# Side-chain swaps in a minibinder against an XRE family regulator

The starting design is a 75-residue minibinder that rests its second and third helices against an XRE family transcriptional regulator from Alphaproteobacteria. All structures and binding outcomes here are computer predictions, not measurements.

Target: MASAAFLSEVTGEKGVSPDRLSAALHITKSELALAAGLSRDAVSKAARSQSVVTQARLREVSEIINRVIPWAGSELAAYAWYRSQPLPSFGDATAEELVRQGLGEKVRAYLGRIAAGGFA

Starting design: LKKFLKVLNEVLKELKKENPEDARRLKKYMKTAVEIISRYYDMGIITEEEIEELLFRGMGLSLFIWKFAERERRQ

Backbone model:
Amino acid sequence: MASAAFLSEVTGEKGVSPDRLSAALHITKSELALAAGLSRDAVSKAARSQSVVTQARLREVSEIINRVIPWAGSELAAYAWYRSQPLPSFGDATAEELVRQGLGEKVRAYLGRIAAGGFA
Amino acid sequence: LKKFLKVLNEVLKELKKENPEDARRLKKYMKTAVEIISRYYDMGIITEEEIEELLFRGMGLSLFIWKFAERERRQ
Repeated sequence: MASAAFLSEVTGEKGVSPDRLSAALHITKSELALAAGLSRDAVSKAARSQSVVTQARLREVSEIINRVIPWAGSELAAYAWYRSQPLPSFGDATAEELVRQGLGEKVRAYLGRIAAGGFA
Repeated sequence: LKKFLKVLNEVLKELKKENPEDARRLKKYMKTAVEIISRYYDMGIITEEEIEELLFRGMGLSLFIWKFAERERRQ
């Protein structure tokens, strides 16, 4: 599942859907909230999940995972990577830890540099 | 899973000689990654063969990322 199909699957008419994202990764909404640095209410309540701040965070998580899919072999493996891989360029923080700190854009830029550097 | 763990132990042994920090990073990654991917197997979402394939790919990706980070520091 190494394609933009993941982003299409998790995105609905009102932005990234916590229900679809958690279902695609086979995790609970509590696990999704933790992974994105959001409150349980932000991912569970429709009005809360559509806020600008929450949507930015959900989009960061989704885009990071999507970028890793072709390298990891599936969205499930990409999620495992997201939570577990220490990134030496960021003091051994994981992508999850960086996103939780509000640094998800730095992770995306980093992944872009890896892609330009020729990882196959 | 048994084949993967054998290879992981050999890779860790070699990394400890050359770069102990990369060995530590690999251990930390694999602890969490094995837990997550094993859960997917227990749920029936992936097969036993897929466990090993995904863990091997993850190990390869980790090693590449660390070499990439080293190259950036040298610039």

Binder helix 2 follows the target from Leu76 to Pro88, with salt bridges from binder Arg25 to target Asp92 and binder Arg39 to target Glu31. Helix 3 covers a hydrophobic patch that includes target Trp71, Trp81, Ile114 and Phe119. Each variant is made from, and compared with, the working design, meaning the best so far.

## Y40F + R57F

Binder Tyr40 hydrogen-bonds to the backbone of target Leu25 and touches His26 and Leu76. Binder Arg57 bonds to the backbone of target Pro70 and lies against Ala72 and Gly73.

Predicted affinity decreases sharply, so the starting design stays. The variant has no reliable modelled placement, which leaves no contacts to explain the loss or pin it on either swap.

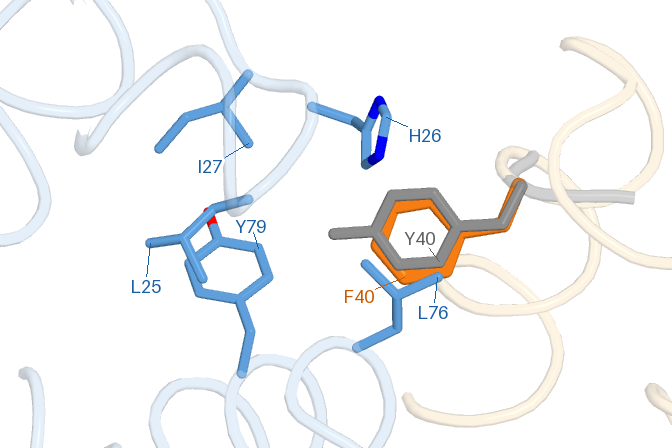
Y40F near target Leu25, His26 and Leu76, with the old side chain gray, the new one orange and target residues blue. These views use one predicted model apiece and draw its polar contacts as dashes; the text goes by what most predictions agree on, which may be fewer bonds.

## R25W

On helix 2, binder Arg25 touches target Pro86 and Pro88 while pairing with Asp92. Tryptophan leaves predicted affinity about the same and is not kept. It retains only Pro86, but a new contact between binder Ile65 and target Leu87 may compensate.

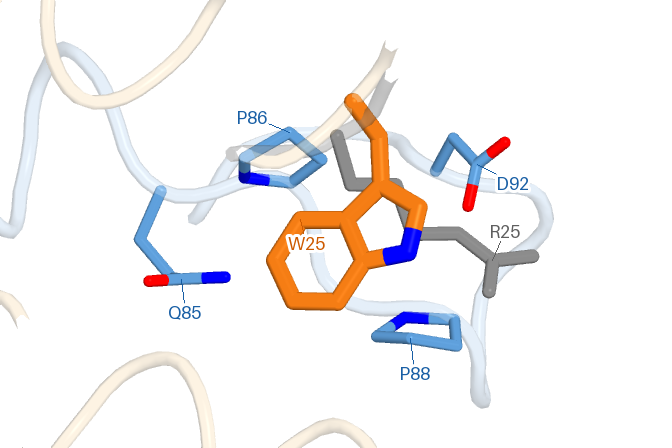
R25W beside target Pro86, Pro88 and Asp92.

## W66L

Binder Trp66, on helix 3, sits against target loop residues Gln85 and Pro88. The leucine variant outperforms the start by a wide margin in silico and becomes the working design.

Leu66 keeps only Pro88, while binder Phe64 gains target Gly118 and binder Ile65 loses target Trp81. Possibly the bulky indole crowds the loop, and a smaller side chain lets the helix settle.

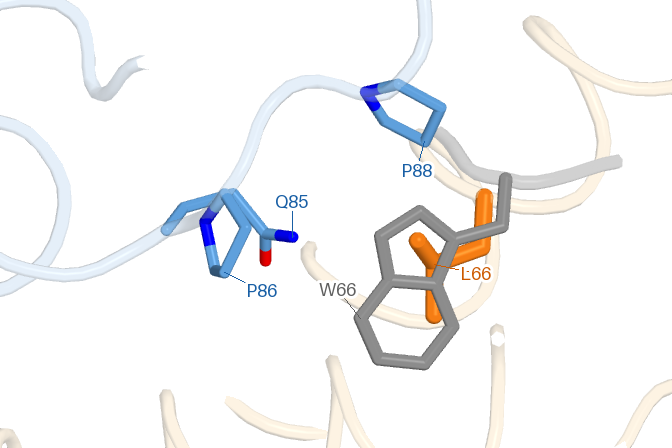
W66L against target Gln85, Pro86 and Pro88.

## Y29R

Binder Tyr29, on helix 2, now contacts target Trp81, Ser84 and Gln85. With arginine, predicted affinity holds steady, so tyrosine stays. Arg29 keeps those partners, reaches Pro86 and hydrogen-bonds to Ser84, but the cost of partly burying a charge may cancel the gain.

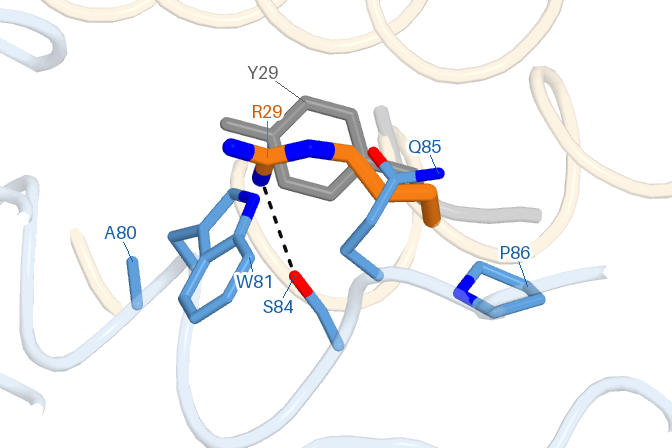
Y29R among target Trp81, Ser84, Gln85 and Pro86.

## Y29A + T32I

This variant trims the same tyrosine and replaces binder Thr32, which touches target Ser84 a turn further along. Predicted affinity increases, and both swaps carry forward.

Ala29 touches only target Gln85, and Ile32 stays on Ser84. Less bulk at 29 or more nonpolar surface at 32 could help, but their effects are not separated.

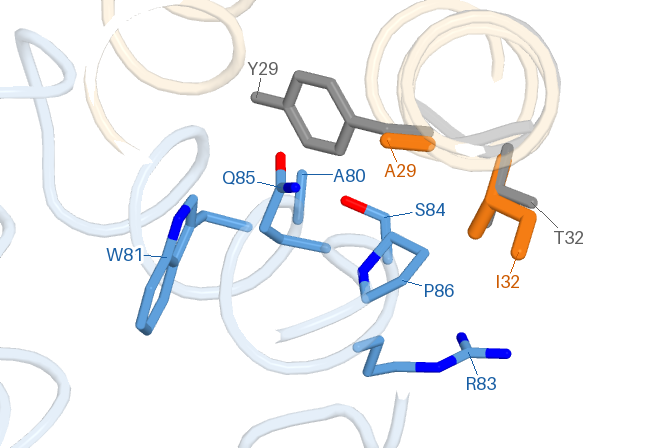
Y29A + T32I facing target Trp81, Ser84 and Gln85.

## L54I

On helix 3, binder Leu54 meets target Gly73 and Ala77. Isoleucine outperforms it in silico and joins the working design. Ile54 contacts just Ala77, while binder Leu61 picks up target Ala72. Branching nearer the backbone may seat this stretch of helix more snugly.

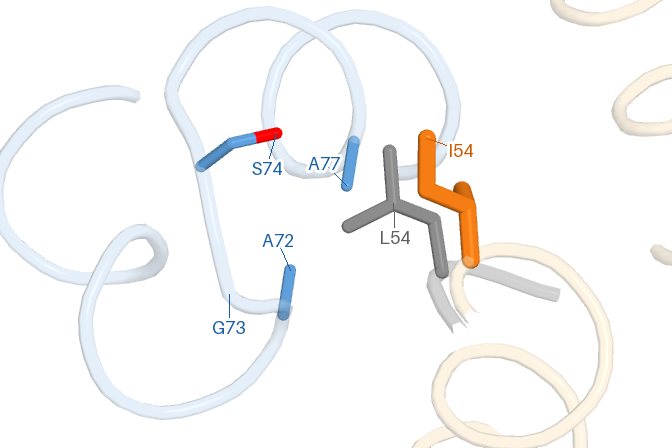
L54I near target Ala72, Gly73 and Ala77.

## F64H

Binder Phe64, also on helix 3, lies against target Ile114 and Phe119. The histidine variant performs comparably in silico and is set aside. His64 keeps only Phe119, suggesting that this position's contact with Ile114 adds little.

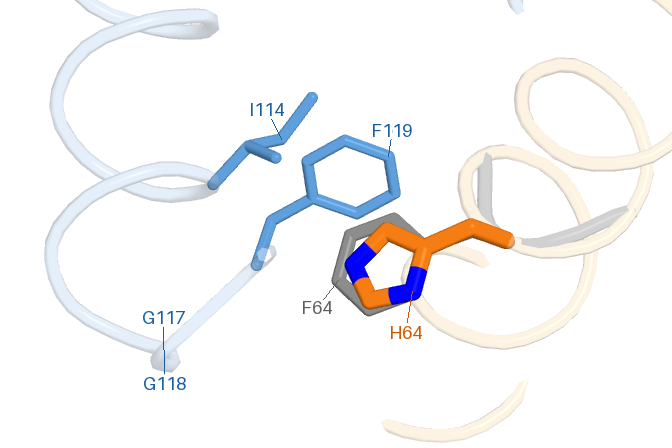
F64H beside target Ile114 and Phe119.

## I51R + A69E

Both swaps are on binder helix 3, where Ile51 has no lasting target contact and Ala69 touches target Pro88. Together they increase predicted affinity and are adopted.

Glu69 keeps Pro88 and hydrogen-bonds to target Tyr110 and to the side chain and backbone of Ser89. Arg51 finds no steady partner, and some neighboring contacts lapse, including binder Glu72's bond to target Ser89. A carboxylate suits these hydrogen-bond donors, making Glu69 a plausible cause, though Arg51 may also contribute.

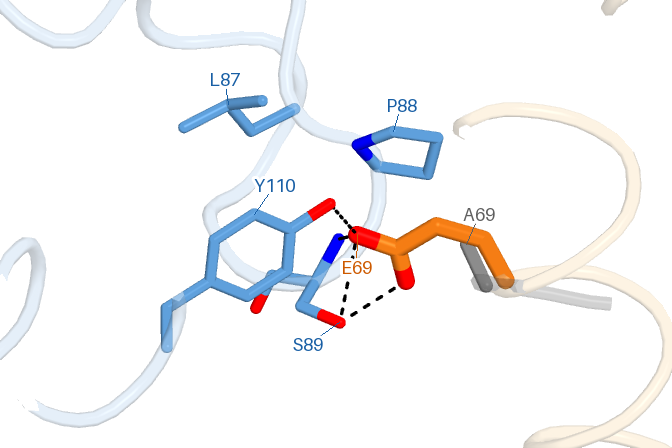
A69E with target Pro88, Ser89 and Tyr110.

## A29S

Binder Ala29 rests on target Gln85. Serine makes no real difference to predicted affinity, and alanine remains. The new hydroxyl hydrogen-bonds to Gln85, perhaps merely replacing a bond to water.

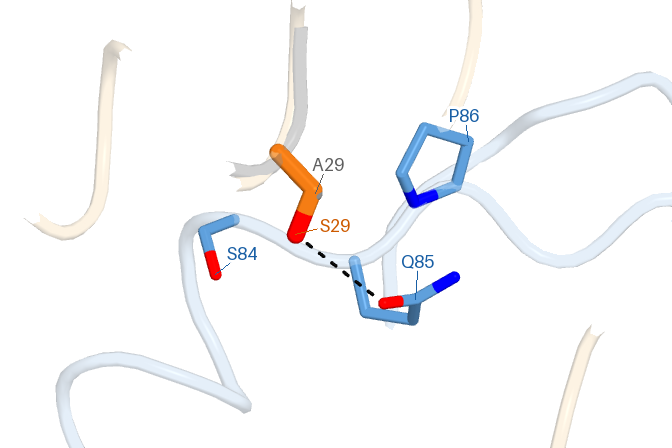
A29S next to target Ser84, Gln85 and Pro86.

## I32K

Binder Ile32 leans on target Ser84. The lysine variant roughly ties in silico and is not retained. Lys32 touches both Ser84 and Arg83, where repulsion between the positive charges may offset the added contact.

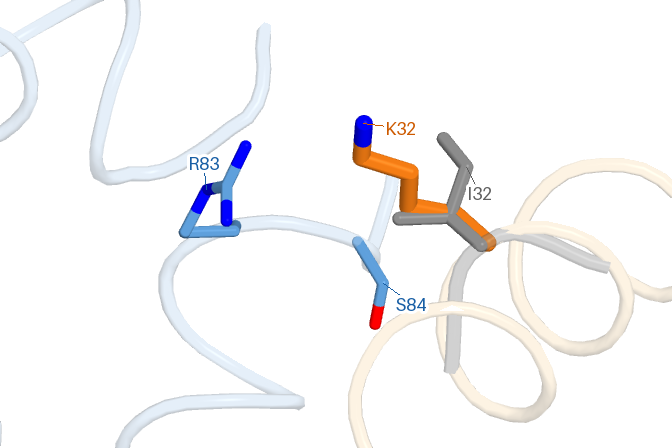
I32K alongside target Arg83 and Ser84.

## I36V + L61F

Binder Ile36, on helix 2, covers target Tyr79, Ala80 and Arg83. Binder Leu61, on helix 3, nestles among target Trp71, Ala72, Trp81 and Phe119.

Predicted affinity is essentially unchanged, and neither swap is kept. Val36 has the same partners and Phe61 loses only Ala72, so these sites seem to allow some variation in hydrophobic size.

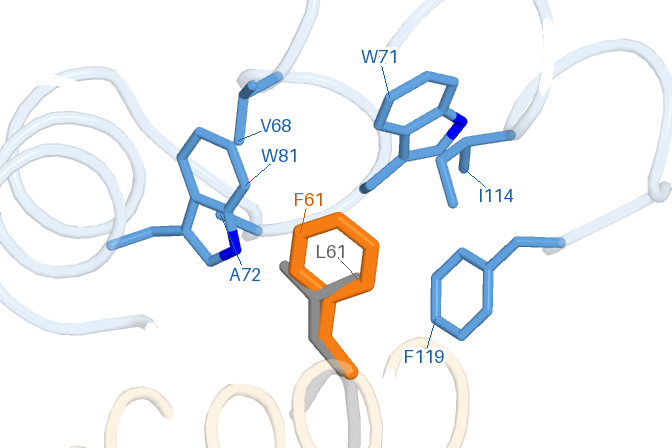
L61F amid target Trp71, Ala72, Trp81 and Phe119.

## K28R + F64D

Binder Lys28, on helix 2, grazes target Pro86, and binder Phe64 now contacts only target Phe119. The pair comes out level in silico, leaving the working design as it is.

Arg28 lies against target Pro86, bonds to the Asp92 backbone and forms a salt bridge with Glu97. Asp64 still touches Phe119, but binder Ile65 trades target Trp81 and Ile114 for Phe119. Polar gains may balance a poorer hydrophobic fit.

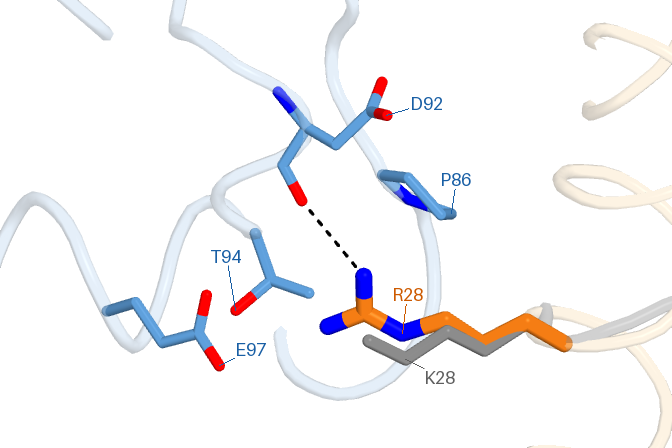
K28R near target Pro86, Asp92 and Glu97.

## R57L

On helix 3, binder Arg57 now bonds to the backbone of target Pro70 and Trp71 while lying along Ala72 and Gly73. Predicted affinity hardly moves with leucine, and arginine stays. Leu57 loses the bonds and only brushes Ala72 and Gly73, so those bonds appear dispensable here.

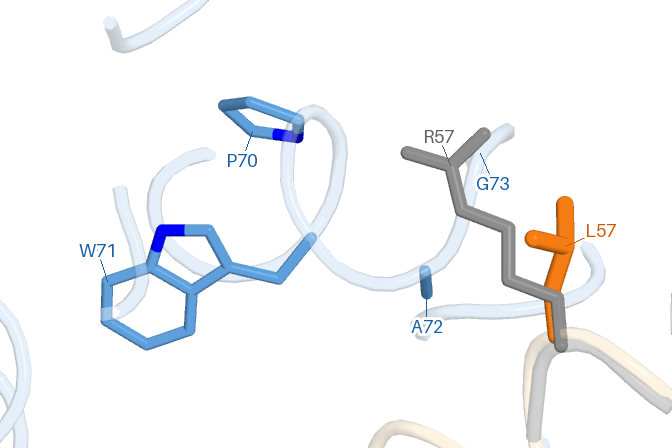
R57L beside target Pro70, Trp71, Ala72 and Gly73.

## L66H

Binder Leu66 contacts target Pro88. Histidine matches it in silico and is not carried forward. His66 leaves Pro88 and just skims Gln85, which suggests that W66L helps mainly by removing tryptophan's bulk.

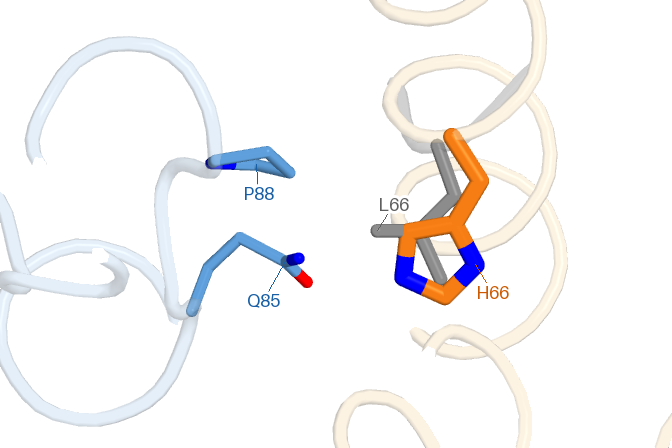
L66H near target Gln85 and Pro88.

## F64Y

This swap adds a hydroxyl to binder Phe64, which sits on target Phe119. Predicted affinity stays similar, so phenylalanine remains. Tyr64 keeps the contact and bonds to the Phe119 backbone, apparently for little net benefit at a tolerant position.

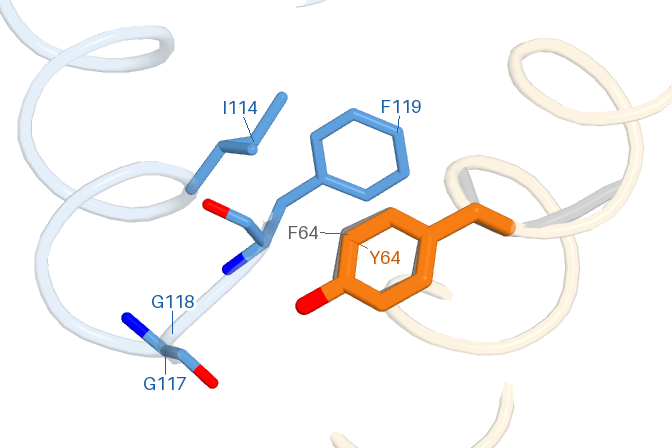
F64Y by target Gly118 and Phe119.

## Y40F + L61F

Binder Tyr40 bonds to the target's Leu25 backbone and touches His26 and Leu76, while binder Leu61 occupies the aromatic patch. The variant is on a par with the working design in silico and is not adopted.

Phe40 loses the bond but adds target Tyr79, and Phe61 exchanges target Ala72 for Val68. Since Y40F is tolerated here, the earlier drop with Y40F + R57F may stem from Phe57 or the combination, although the surrounding sequence differs.

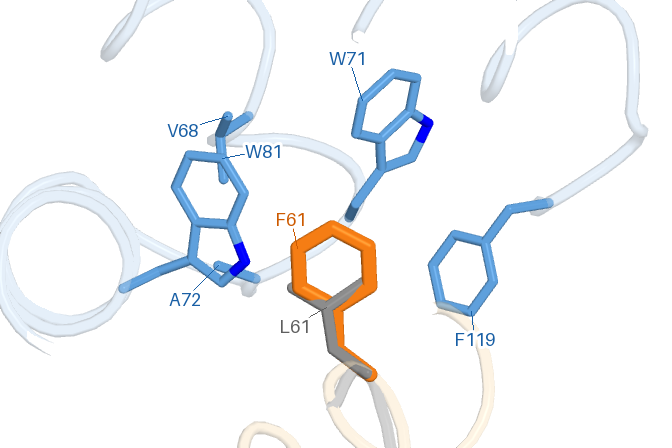
L61F with target Val68, Trp71, Trp81 and Phe119.

## I45N + I46F

In the binder loop between helices 2 and 3, Ile45 contacts target His26 and Ile46 scarcely reaches target Leu76. This variant underperforms in silico and is dropped.

Phe46 now rests on Leu76, but Asn45 has no steady partner, and binder Tyr40's hydrogen bond shifts from the target's Leu25 backbone to His26. Lost nonpolar contact or a reshaped loop could be responsible, and neither swap is tested alone.

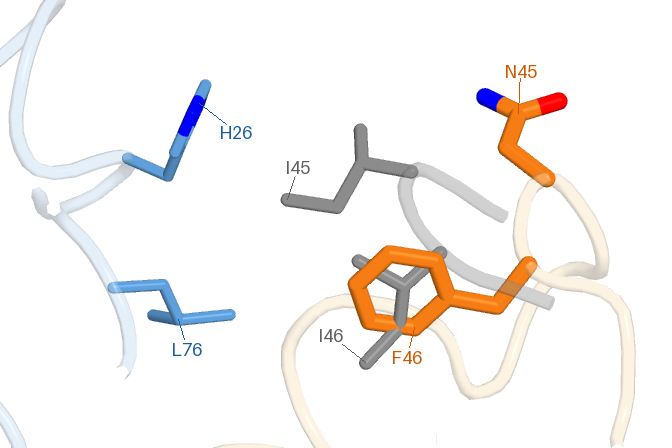
I45N + I46F near target His26 and Leu76.

## W66L + Y29A + T32I + L54I + I51R + A69E

The best design overall carries these swaps. It far outperforms the start in silico, and its interface is modelled with confidence.

Final design: LKKFLKVLNEVLKELKKENPEDARRLKKAMKIAVEIISRYYDMGIITEEEREEILFRGMGLSLFILKFEERERRQ

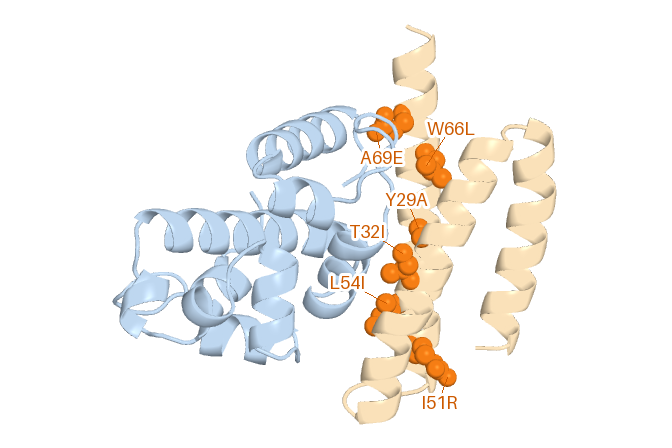
The final complex, with the target pale blue, the binder pale orange and side chains that differ from the start as orange spheres.

The predictions favor a hydrophobic center, with binder Ile36, Ile37 and Ile54 along the target helix bearing Ala77 and Ala80. Binder Leu61, Ile65 and Phe68 extend it across target Trp71, Trp81, Ile114 and Phe119. Near target Ser84 to Pro88, the preferred binder has a side chain smaller than tryptophan at 66, and alanine at 29 paired with isoleucine at 32, though serine at 29 or lysine at 32 does about as well. At the rim, binder Glu69 facing target Ser89 and Tyr110 is favored in company with binder Arg51.

Extra hydrogen bonds from binder positions 28, 29 and 64 bring no clear predicted gain in these variants. The choices the predictions disfavor are tryptophan at 66, phenylalanine at both 40 and 57, and the loop pair I45N + I46F.